Scientist: The target is the microcin J25-processing protein McjB C-terminal domain-containing protein from Actinomycetes.

Target sequence: MPYQVSSPNFTQRVTVSAITAGARLLSKAPPRALRRVLETVRTGAKPASYHETRAARDVILTVSAYARGGSACLPRAIATALLCRVRGVWPEWCVGVLSAPPFTAHAWVEAEQCVVDEPMTSADFTKLMSVSSAPSVALTAA

Starting minibinder: PSALQELLSILQRNPGAKLSPSNFDLLPMIFEMVVDDVADDEDDEEIREARRQSEEILERMKRRMRQ

Backbone model:
């Protein structure tokens, strides 16, 4: 199907548009349903690398004007994770708050312990909940 | 400290804070996920009070957005 090696793949644009539409719907779902869907979809995926996660995020932002919006962080993070899953991997999907005034809720993705393509670092956020490829376990200091 | 106690601490440190219009739905969603994640051995009176206080602060912030 893809005969245009020098141009963006049409099939990829259709797939990303469908994923983004699904992410918009999921972002309006009850919180328990959203979490359950993400945990179910994550099942079986390998951890995404930083570059895989950034590539997915960049594609979402390129294709979807909606995902570029200032209030679209939740559906953007969902769409990025879903595209990663289509590619066989899963990032750490995170929600939390900015740690300094003014108080700001945010949704984002991480890979390899790094916040992906945000101007801020993990030190600027308090992560309150996440869905990752590896189950959380109670950890003691190593 | 639980994620709920961390959330309450943040809300209390920002008493004049406003929710941006983009965060109006997101913060309550995060709160519900955090509450749902409380382990059974952590669900005591202190945790229940933190939940109640967080709910009150969030409702007050919502009222400020509507004014």
């Amino acid at each position: 199907m893809p005969y245009q090696v020098s141009s963006p793949n049409f099939t990829q644009r259709v797939t990303v548009s469908a994923i983004t539409a699904g992410a918009r719907l999921l972002s309006k779902a009850p919180p328990r349903a959203l979490r359950r869907v993400l945990e179910t979809v994550r099942t079986g995926a390998k951890p995404a690398s930083y570059h895989e996660t950034r590539a997915a995020r960049d594609v979402i932002l390129t294709v979807s004007a909606y995902a570029r919006g200032g209030s679209a962080c939740l559906p953007r993070a969902i769409a990025t994770a879903l595209l990663c899953r289509v590619r066989g991997v899963w990032p750490e999907w995170c929600v939390g708050v900015l740690s300094a005034p003014p108080f700001t809720a945010h949704a984002w993705v991480e890979a390899e312990q790094c916040v992906v393509d945000e101007p801020m670092t993990s030190a600027d956020f308090t992560k309150l909940m996440s869905v990752s490829s590896a189950p959380s376990v109670a950890l003691t200091a190593a | 400290p639980s994620a709920l106690q961390e959330l309450l601490s943040i809300l209390q440190r920002n008493p004049g804070a406003k929710l941006s219009p983009s965060n109006f739905d997101l913060l309550p969603m995060i709160f519900e996920m955090v509450v749902d994640d409380v382990a059974d051995d952590e669900d005591d009176e202190e945790i229940r009070e933190a939940r109640r206080q967080s709910e009150e602060i969030l409702e007050r912030m919502k009222r400020r957005m509507r004014q």

Colleague: Every structure and binding outcome here comes from computation, and none from measurement.

Scientist: The first step swaps the binder's Leu27 to Arg, Met29 to Pro, Glu32 to Arg and Val34 to Gly. What happens?

Colleague: This is predicted to diminish binding sharply, with no reliable pose. All four lie in the second helix, where Leu27 meets target Phe103 and Ala105, Met29 and Glu32 meet target Pro31, and Val34 meets target Leu128. Proline and glycine may destabilize that helix. The starting design remains the parent, our best so far.

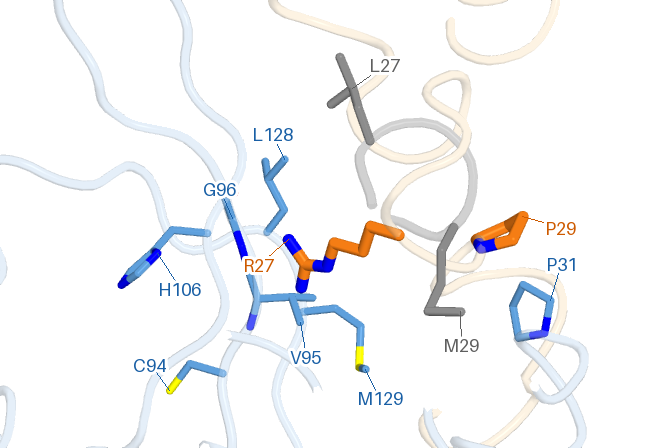
Leu27 to Arg and Met29 to Pro, overlaid on the parent's pose near target Pro31, Val95 and Leu128, with old side chains gray, new ones orange and target residues blue. Dashes in these pictures mark polar contacts in a single prediction; the description keeps to bonds found in a majority of the models.

Scientist: What about Arg13 to Ser with Met29 to Ile?

Colleague: The pair is predicted to boost binding and becomes the parent. Ile29 keeps target Pro31 but gives up Leu34 and Leu74, while Ser13 only grazes the target. The binder shifts: its Asn14 and Ser22 hydrogen-bond to the backbone of target Pro102 and Ala105, respectively, and its Met33 reaches target Trp93. That repositioning may outweigh some lost packing along the first helix.

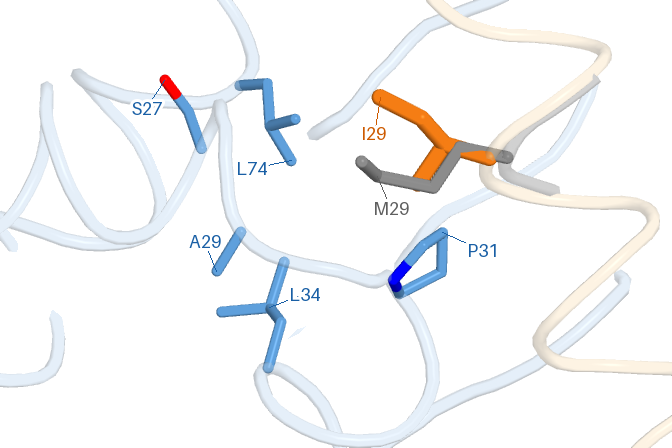
Met29 to Ile, with target Pro31, Leu34 and Leu74.

Scientist: And Glu6 to Arg, Asn23 to Gln and Glu32 to Gln?

Colleague: They are predicted to diminish binding, so the parent stays. Arg6, in the first helix, bonds to the backbone of target Lys127. Gln23 keeps Asn23's backbone hydrogen bond to target Ala105 but loses the one to Phe103, and the bonds from binder Asn14 and Ser22 disappear. Gln32 still touches target Pro31, though without a negative charge that may suit the target's nearby arginines.

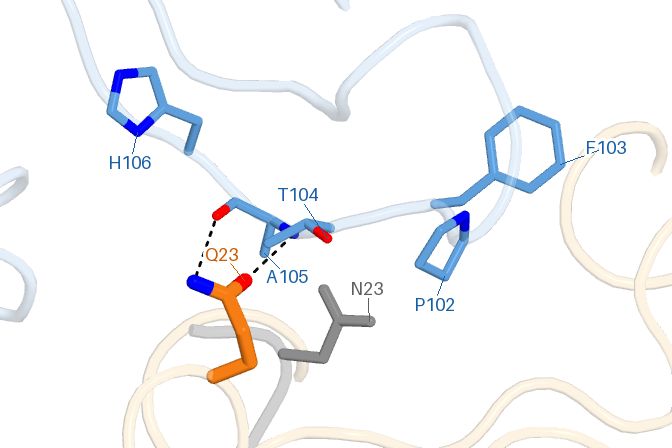
Asn23 to Gln, with target Phe103, Thr104 and Ala105.

Scientist: Suppose we swap Ile10 to Met, Leu27 to Phe and Val35 to Leu.

Colleague: Predicted binding diminishes, and we keep the parent. Met10 adds target Thr126 to its contacts with Val97 and Phe103, Phe27 adds target Val97, and Leu35 has no lasting partner. Binder Asn14 loses its hydrogen bond, but the contacts don't clearly explain the decline.

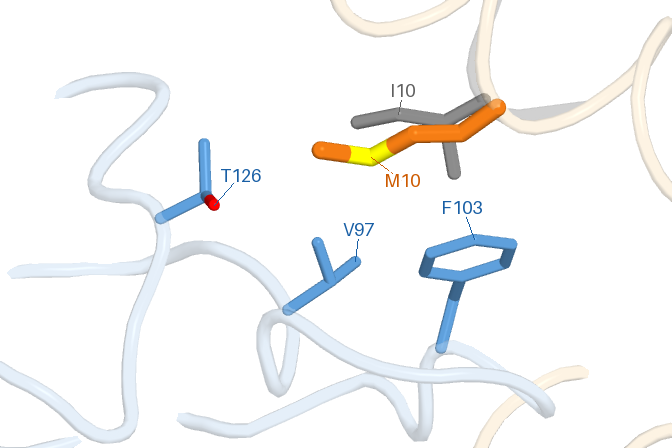
Ile10 to Met, with target Val97, Phe103 and Thr126.

Scientist: How do Glu6 to Trp, Asn14 to Tyr, Ala17 to Tyr and Asp37 to Trp fare?

Colleague: They are predicted to diminish binding greatly and are dropped. No dependable pose emerges. Trp37 cannot replace Asp37's salt bridge to target Arg35, and the rings at 6 and 14 may crowd target Leu128 and Phe103.

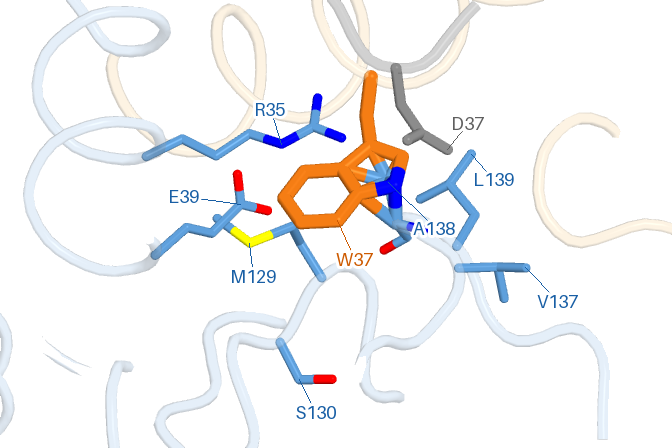
Asp37 to Trp, with target Arg35 and Met129.

Scientist: Next, Glu6 to Ala, Ile10 to Glu and Asp37 to Pro?

Colleague: Predicted binding diminishes steeply, the pose is uncertain, and the parent stands. Ile10 lies against target Val97 and Phe103, where burying a charge is probably costly. Proline also removes the salt bridge to target Arg35 and may distort the second helix.

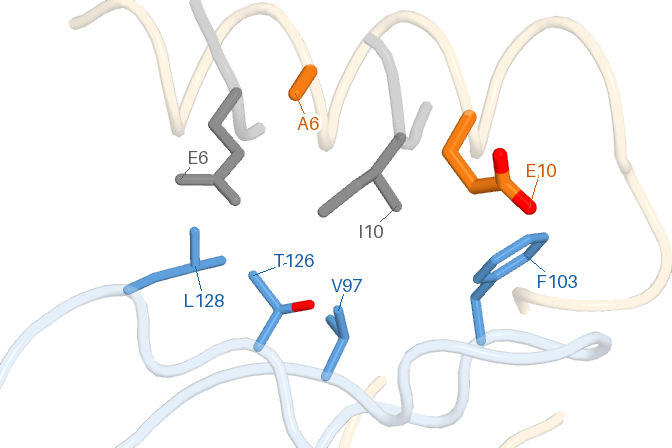
Ile10 to Glu and Glu6 to Ala, overlaid on the parent's pose beside target Val97, Phe103 and Leu128.

Scientist: What of Asn14 to Glu, Asn23 to Glu, Ile29 to Arg and Val35 to Ala?

Colleague: These are predicted to diminish binding severely, so none is kept. The binder has no convincing placement. Both asparagines hydrogen-bond to the target's backbone, and glutamate lacks their side-chain donor. Arg29 would also put a charge against nonpolar target Pro31.

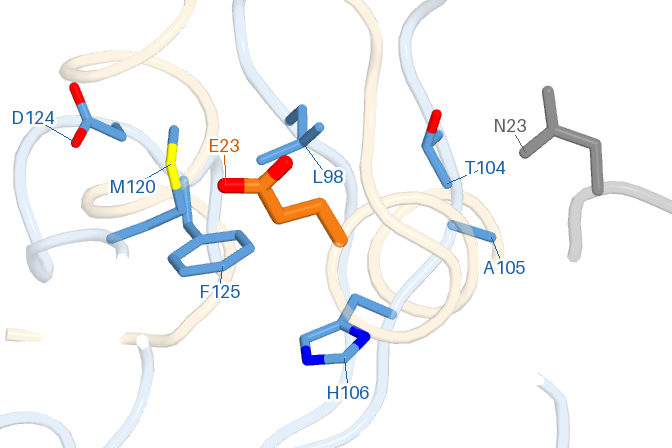
Asn23 to Glu, overlaid on the parent's pose near target Thr104, Ala105 and His106.

Scientist: In the binder's first connecting loop, what about Gly16 to Trp and Ala17 to Ile?

Colleague: That pair is predicted to diminish binding and is discarded. Neither original residue holds the target. Ile17 now reaches target Phe103 while Trp16 finds no partner, and binder Asn14 loses its bond to target Pro102. The added bulk may disturb the loop.

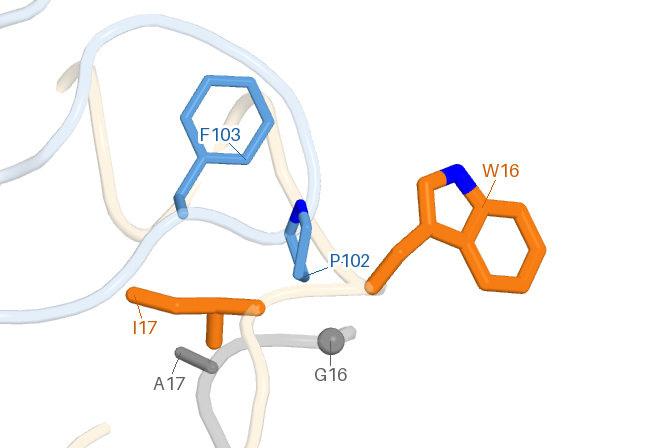
Ala17 to Ile and Gly16 to Trp, with target Pro102 and Phe103.

Scientist: And Asn23 to Gln alongside Ile30 to Thr?

Colleague: Predicted binding diminishes drastically, with no trustworthy pose, so the parent holds. Ile30 covers target Val95, Gly96 and Leu128, and a smaller, polar threonine probably fits that nonpolar strand surface poorly. Gln23 appeared earlier with a milder decline, which casts suspicion on Thr30 without isolating it.

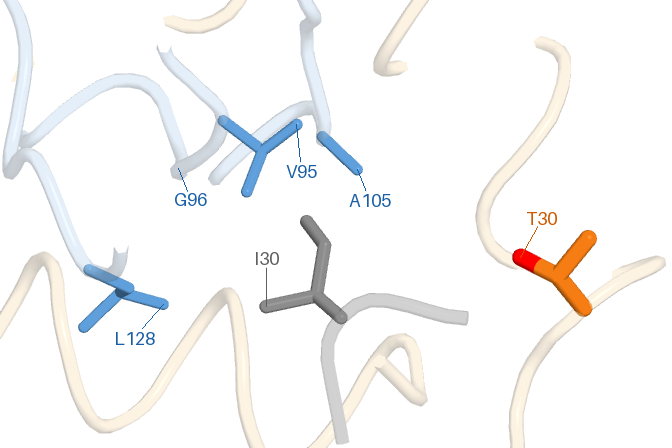
Ile30 to Thr, overlaid on the parent's pose by target Val95, Gly96 and Leu128.

Scientist: What comes of Leu26 to Arg and Glu32 to Val?

Colleague: They are predicted to diminish binding heavily, and we leave them behind. The pose is unresolved. Leu26 nestles against target Leu74, Ala105 and His106, where a long, charged side chain seems ill suited. Val32 also removes an acid and favors helices less.

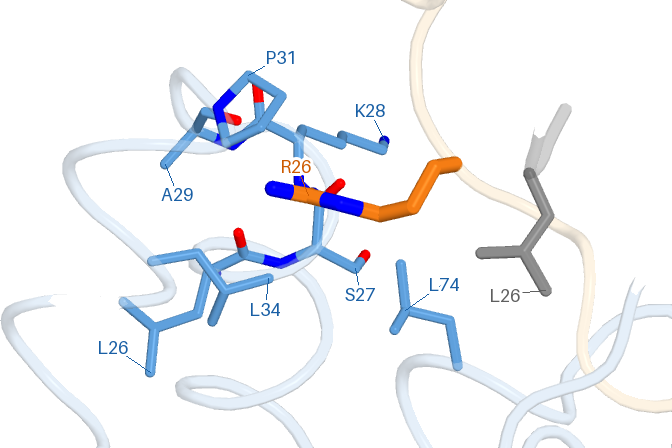
Leu26 to Arg, overlaid on the parent's pose near target Pro31, Leu34 and Leu74.

Scientist: Take Ala17 to Val, Ser20 to Asn, Val34 to Phe and Asp36 to Gln.

Colleague: The set is predicted to diminish binding sharply and is rejected. No clear pose forms. Gln36 cannot make Asp36's salt bridge with target Arg32, and Phe34 may be too large beside target Leu128. The two loop residues had little contact to lose.

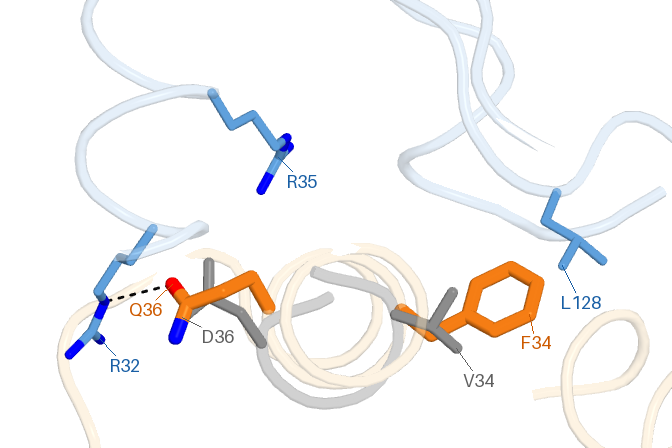
Val34 to Phe and Asp36 to Gln, with target Arg32, Arg35 and Leu128.

Scientist: How about Gly16 to His, Asn23 to Gln and Pro28 to Val?

Colleague: This combination is predicted to boost binding, making it the new parent. Gln23 hydrogen-bonds to target Thr104 in place of Asn23's backbone bonds. His16 and Val28 stay off the target, but binder Ala3, Ile10 and Ala17 gain target Leu128, Thr126 and Phe103, respectively. Removing a proline may settle the second helix. Gln23 has now accompanied both gains and losses, so context seems to matter.

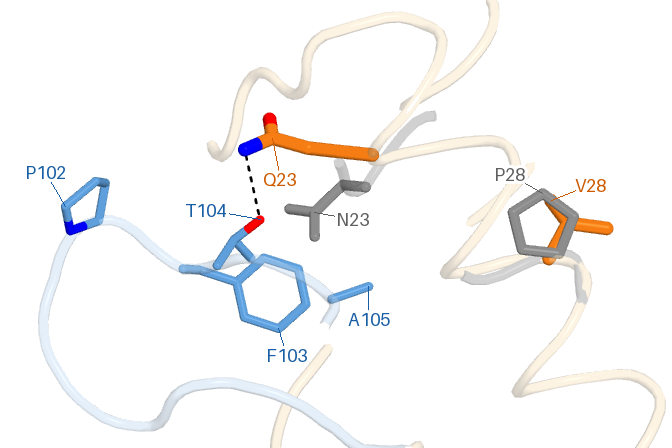
Asn23 to Gln and Pro28 to Val, with target Phe103, Thr104 and Ala105.

Scientist: What do Phe31 to His and Met61 to Trp do?

Colleague: Predicted binding gets a boost, and both carry forward. From the third helix, Met61 only brushes target Phe103, whereas Trp61 rests against it, plausibly because its broad ring reaches farther. Binder Glu6 also gains target Thr126 and Leu128. Position 31 has no steady contact either way, though an indirect contribution is possible.

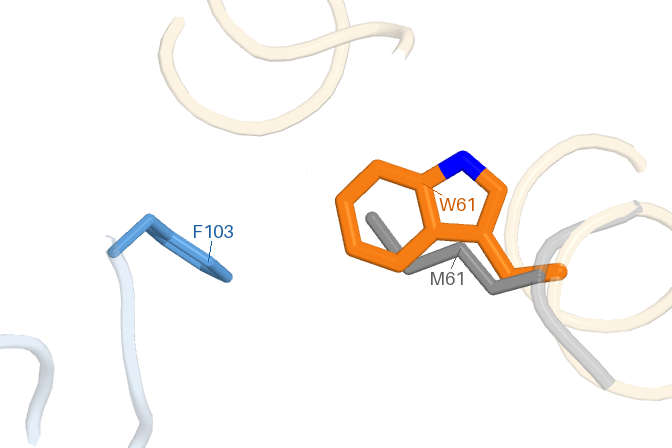
Met61 to Trp, with target Phe103.

Scientist: And Leu19 to Glu with Leu26 to Asn?

Colleague: They are predicted to diminish binding greatly, so the parent stays. In the loop, Leu19 lies against target Phe103 and Thr104, but Glu19 scarcely reaches Phe103. Asn26 keeps target Ala105 while losing Leu74 and His106. Polar replacements apparently cannot supply the leucines' nonpolar cover.

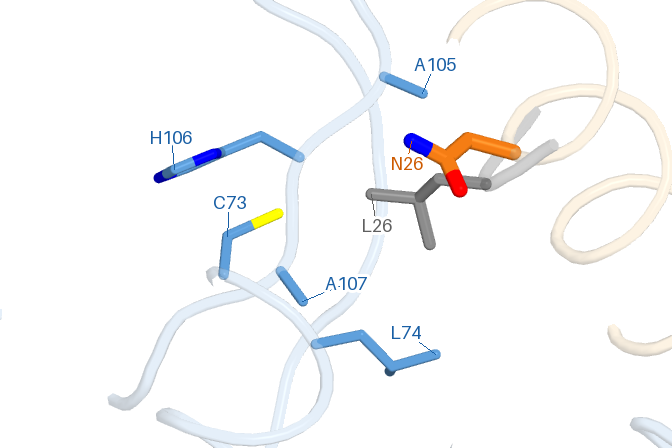
Leu26 to Asn, with target Leu74, Ala105 and His106.

Scientist: Consider Ser2 to Thr, Glu6 to Arg, Leu27 to Ala and Glu42 to Met.

Colleague: Together they are predicted to boost binding and give a new parent. Arg6 keeps target Leu128 and adds a hydrogen bond to the backbone of Lys127, which glutamate's side chain cannot donate. Ala27 still touches target Phe103, so bulk seems unnecessary there. Binder Leu11 gains that ring too, and Gln23 switches its bond to the backbone of target Ala105. Thr2 and Met42 make no lasting contact. No single swap can claim the gain.

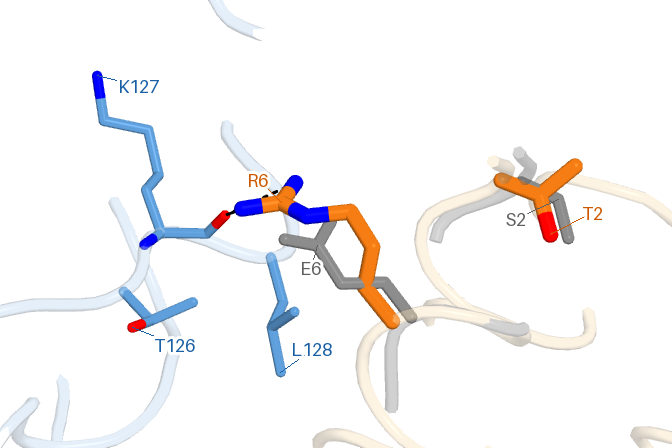
Glu6 to Arg and Ser2 to Thr, with target Thr126, Lys127 and Leu128.

Scientist: What follows from Arg6 to Val, Ile10 to Gln, Leu26 to Thr and Met33 to Phe?

Colleague: Predicted binding diminishes severely, without a credible pose, and all four are dropped. Val6 cannot make arginine's hydrogen bond, while positions 10 and 26 turn polar. Flexible Met33 fits among target Pro31, Leu34, Trp93 and Met129, where a rigid ring may not.

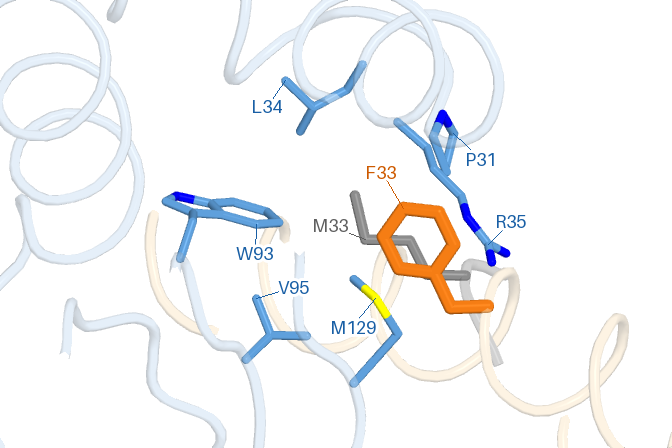
Met33 to Phe, with target Pro31, Leu34, Trp93 and Met129.

Scientist: And Arg6 to Glu with Glu32 to Met?

Colleague: These are predicted to diminish binding steeply, leaving the parent unchanged. The pose is again unreliable. Glu6 forfeits the bond to target Lys127, yet earlier parents tolerated it. That suggests losing Glu32, beside target Pro31, matters, perhaps for its charge, although no swap tests it alone.

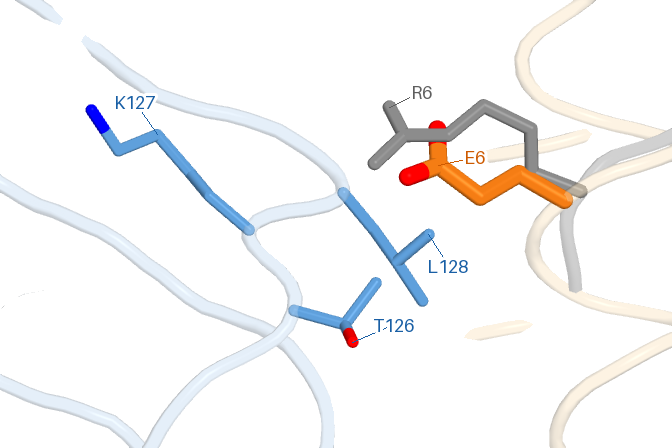
Arg6 to Glu, overlaid on the parent's pose near target Thr126, Lys127 and Leu128.

Scientist: What about Ile29 to Phe and Ile47 to Phe?

Colleague: Predicted binding is essentially unchanged, and the parent is retained. Phe29 extends from target Pro31 to Leu34 and Leu74, but binder Ile30 loses target Gly96 and Leu128, so the effects may cancel. Position 47, in the third helix, stays clear of the target.

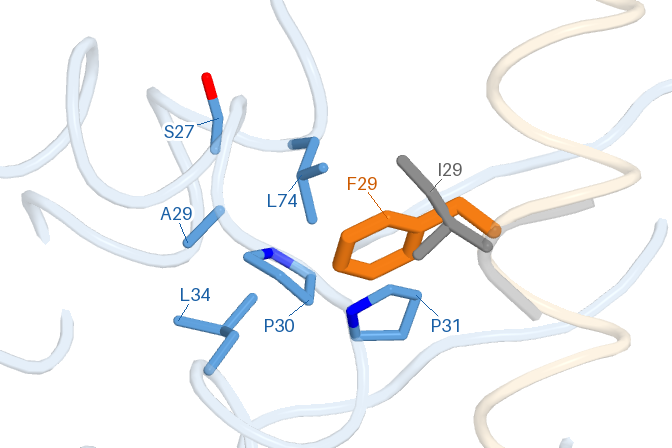
Ile29 to Phe, with target Pro31, Leu34 and Leu74.

Scientist: Which design is best overall?

Colleague: The current parent, which is predicted to bind far better than the start. It carries Thr2, Arg6, Ser13, His16, Gln23, Ala27, Val28, Ile29, His31, Met42 and Trp61.

Final sequence: PTALQRLLSILQSNPHAKLSPSQFDLAVIIHEMVVDDVADDMDDEEIREARRQSEEILERWKRRMRQ

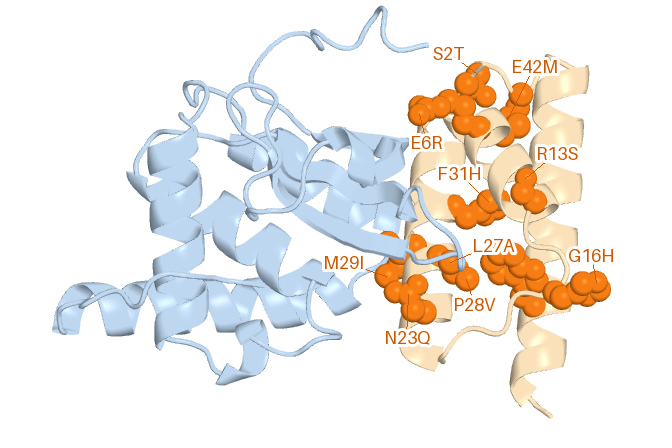
The final complex, with the target pale blue, the binder pale orange and side chains that differ from the start as orange spheres.

Scientist: So what does this target want from a binder?

Colleague: The predictions favor a nonpolar core: binder Leu26 against target Leu74, Ala105 and His106, Ile30 on the target's strands, and Met33 by target Trp93 and Met129. Around target Phe103 they favor binder Ile10, Leu11, Leu19 and Trp61, with alanine sufficient at 27. Binder Leu7 and Val34 cover target Leu128, and position 29 accepts isoleucine or phenylalanine against target Pro31.

At the edges, they favor hydrogen-bond donors such as binder Arg6 and Gln23 facing the target's backbone, and acids at binder 36 and 37 facing target Arg32 and Arg35. Glu32 seems worth keeping, since every variant replacing it fared worse.

They disfavor polar or charged side chains at binder 10, 19, 26 and 30, and proline or glycine on the second helix's binding face. Extra contacts from bigger side chains do not ensure a predicted gain. Because the swaps came in groups, each single-position preference remains an inference.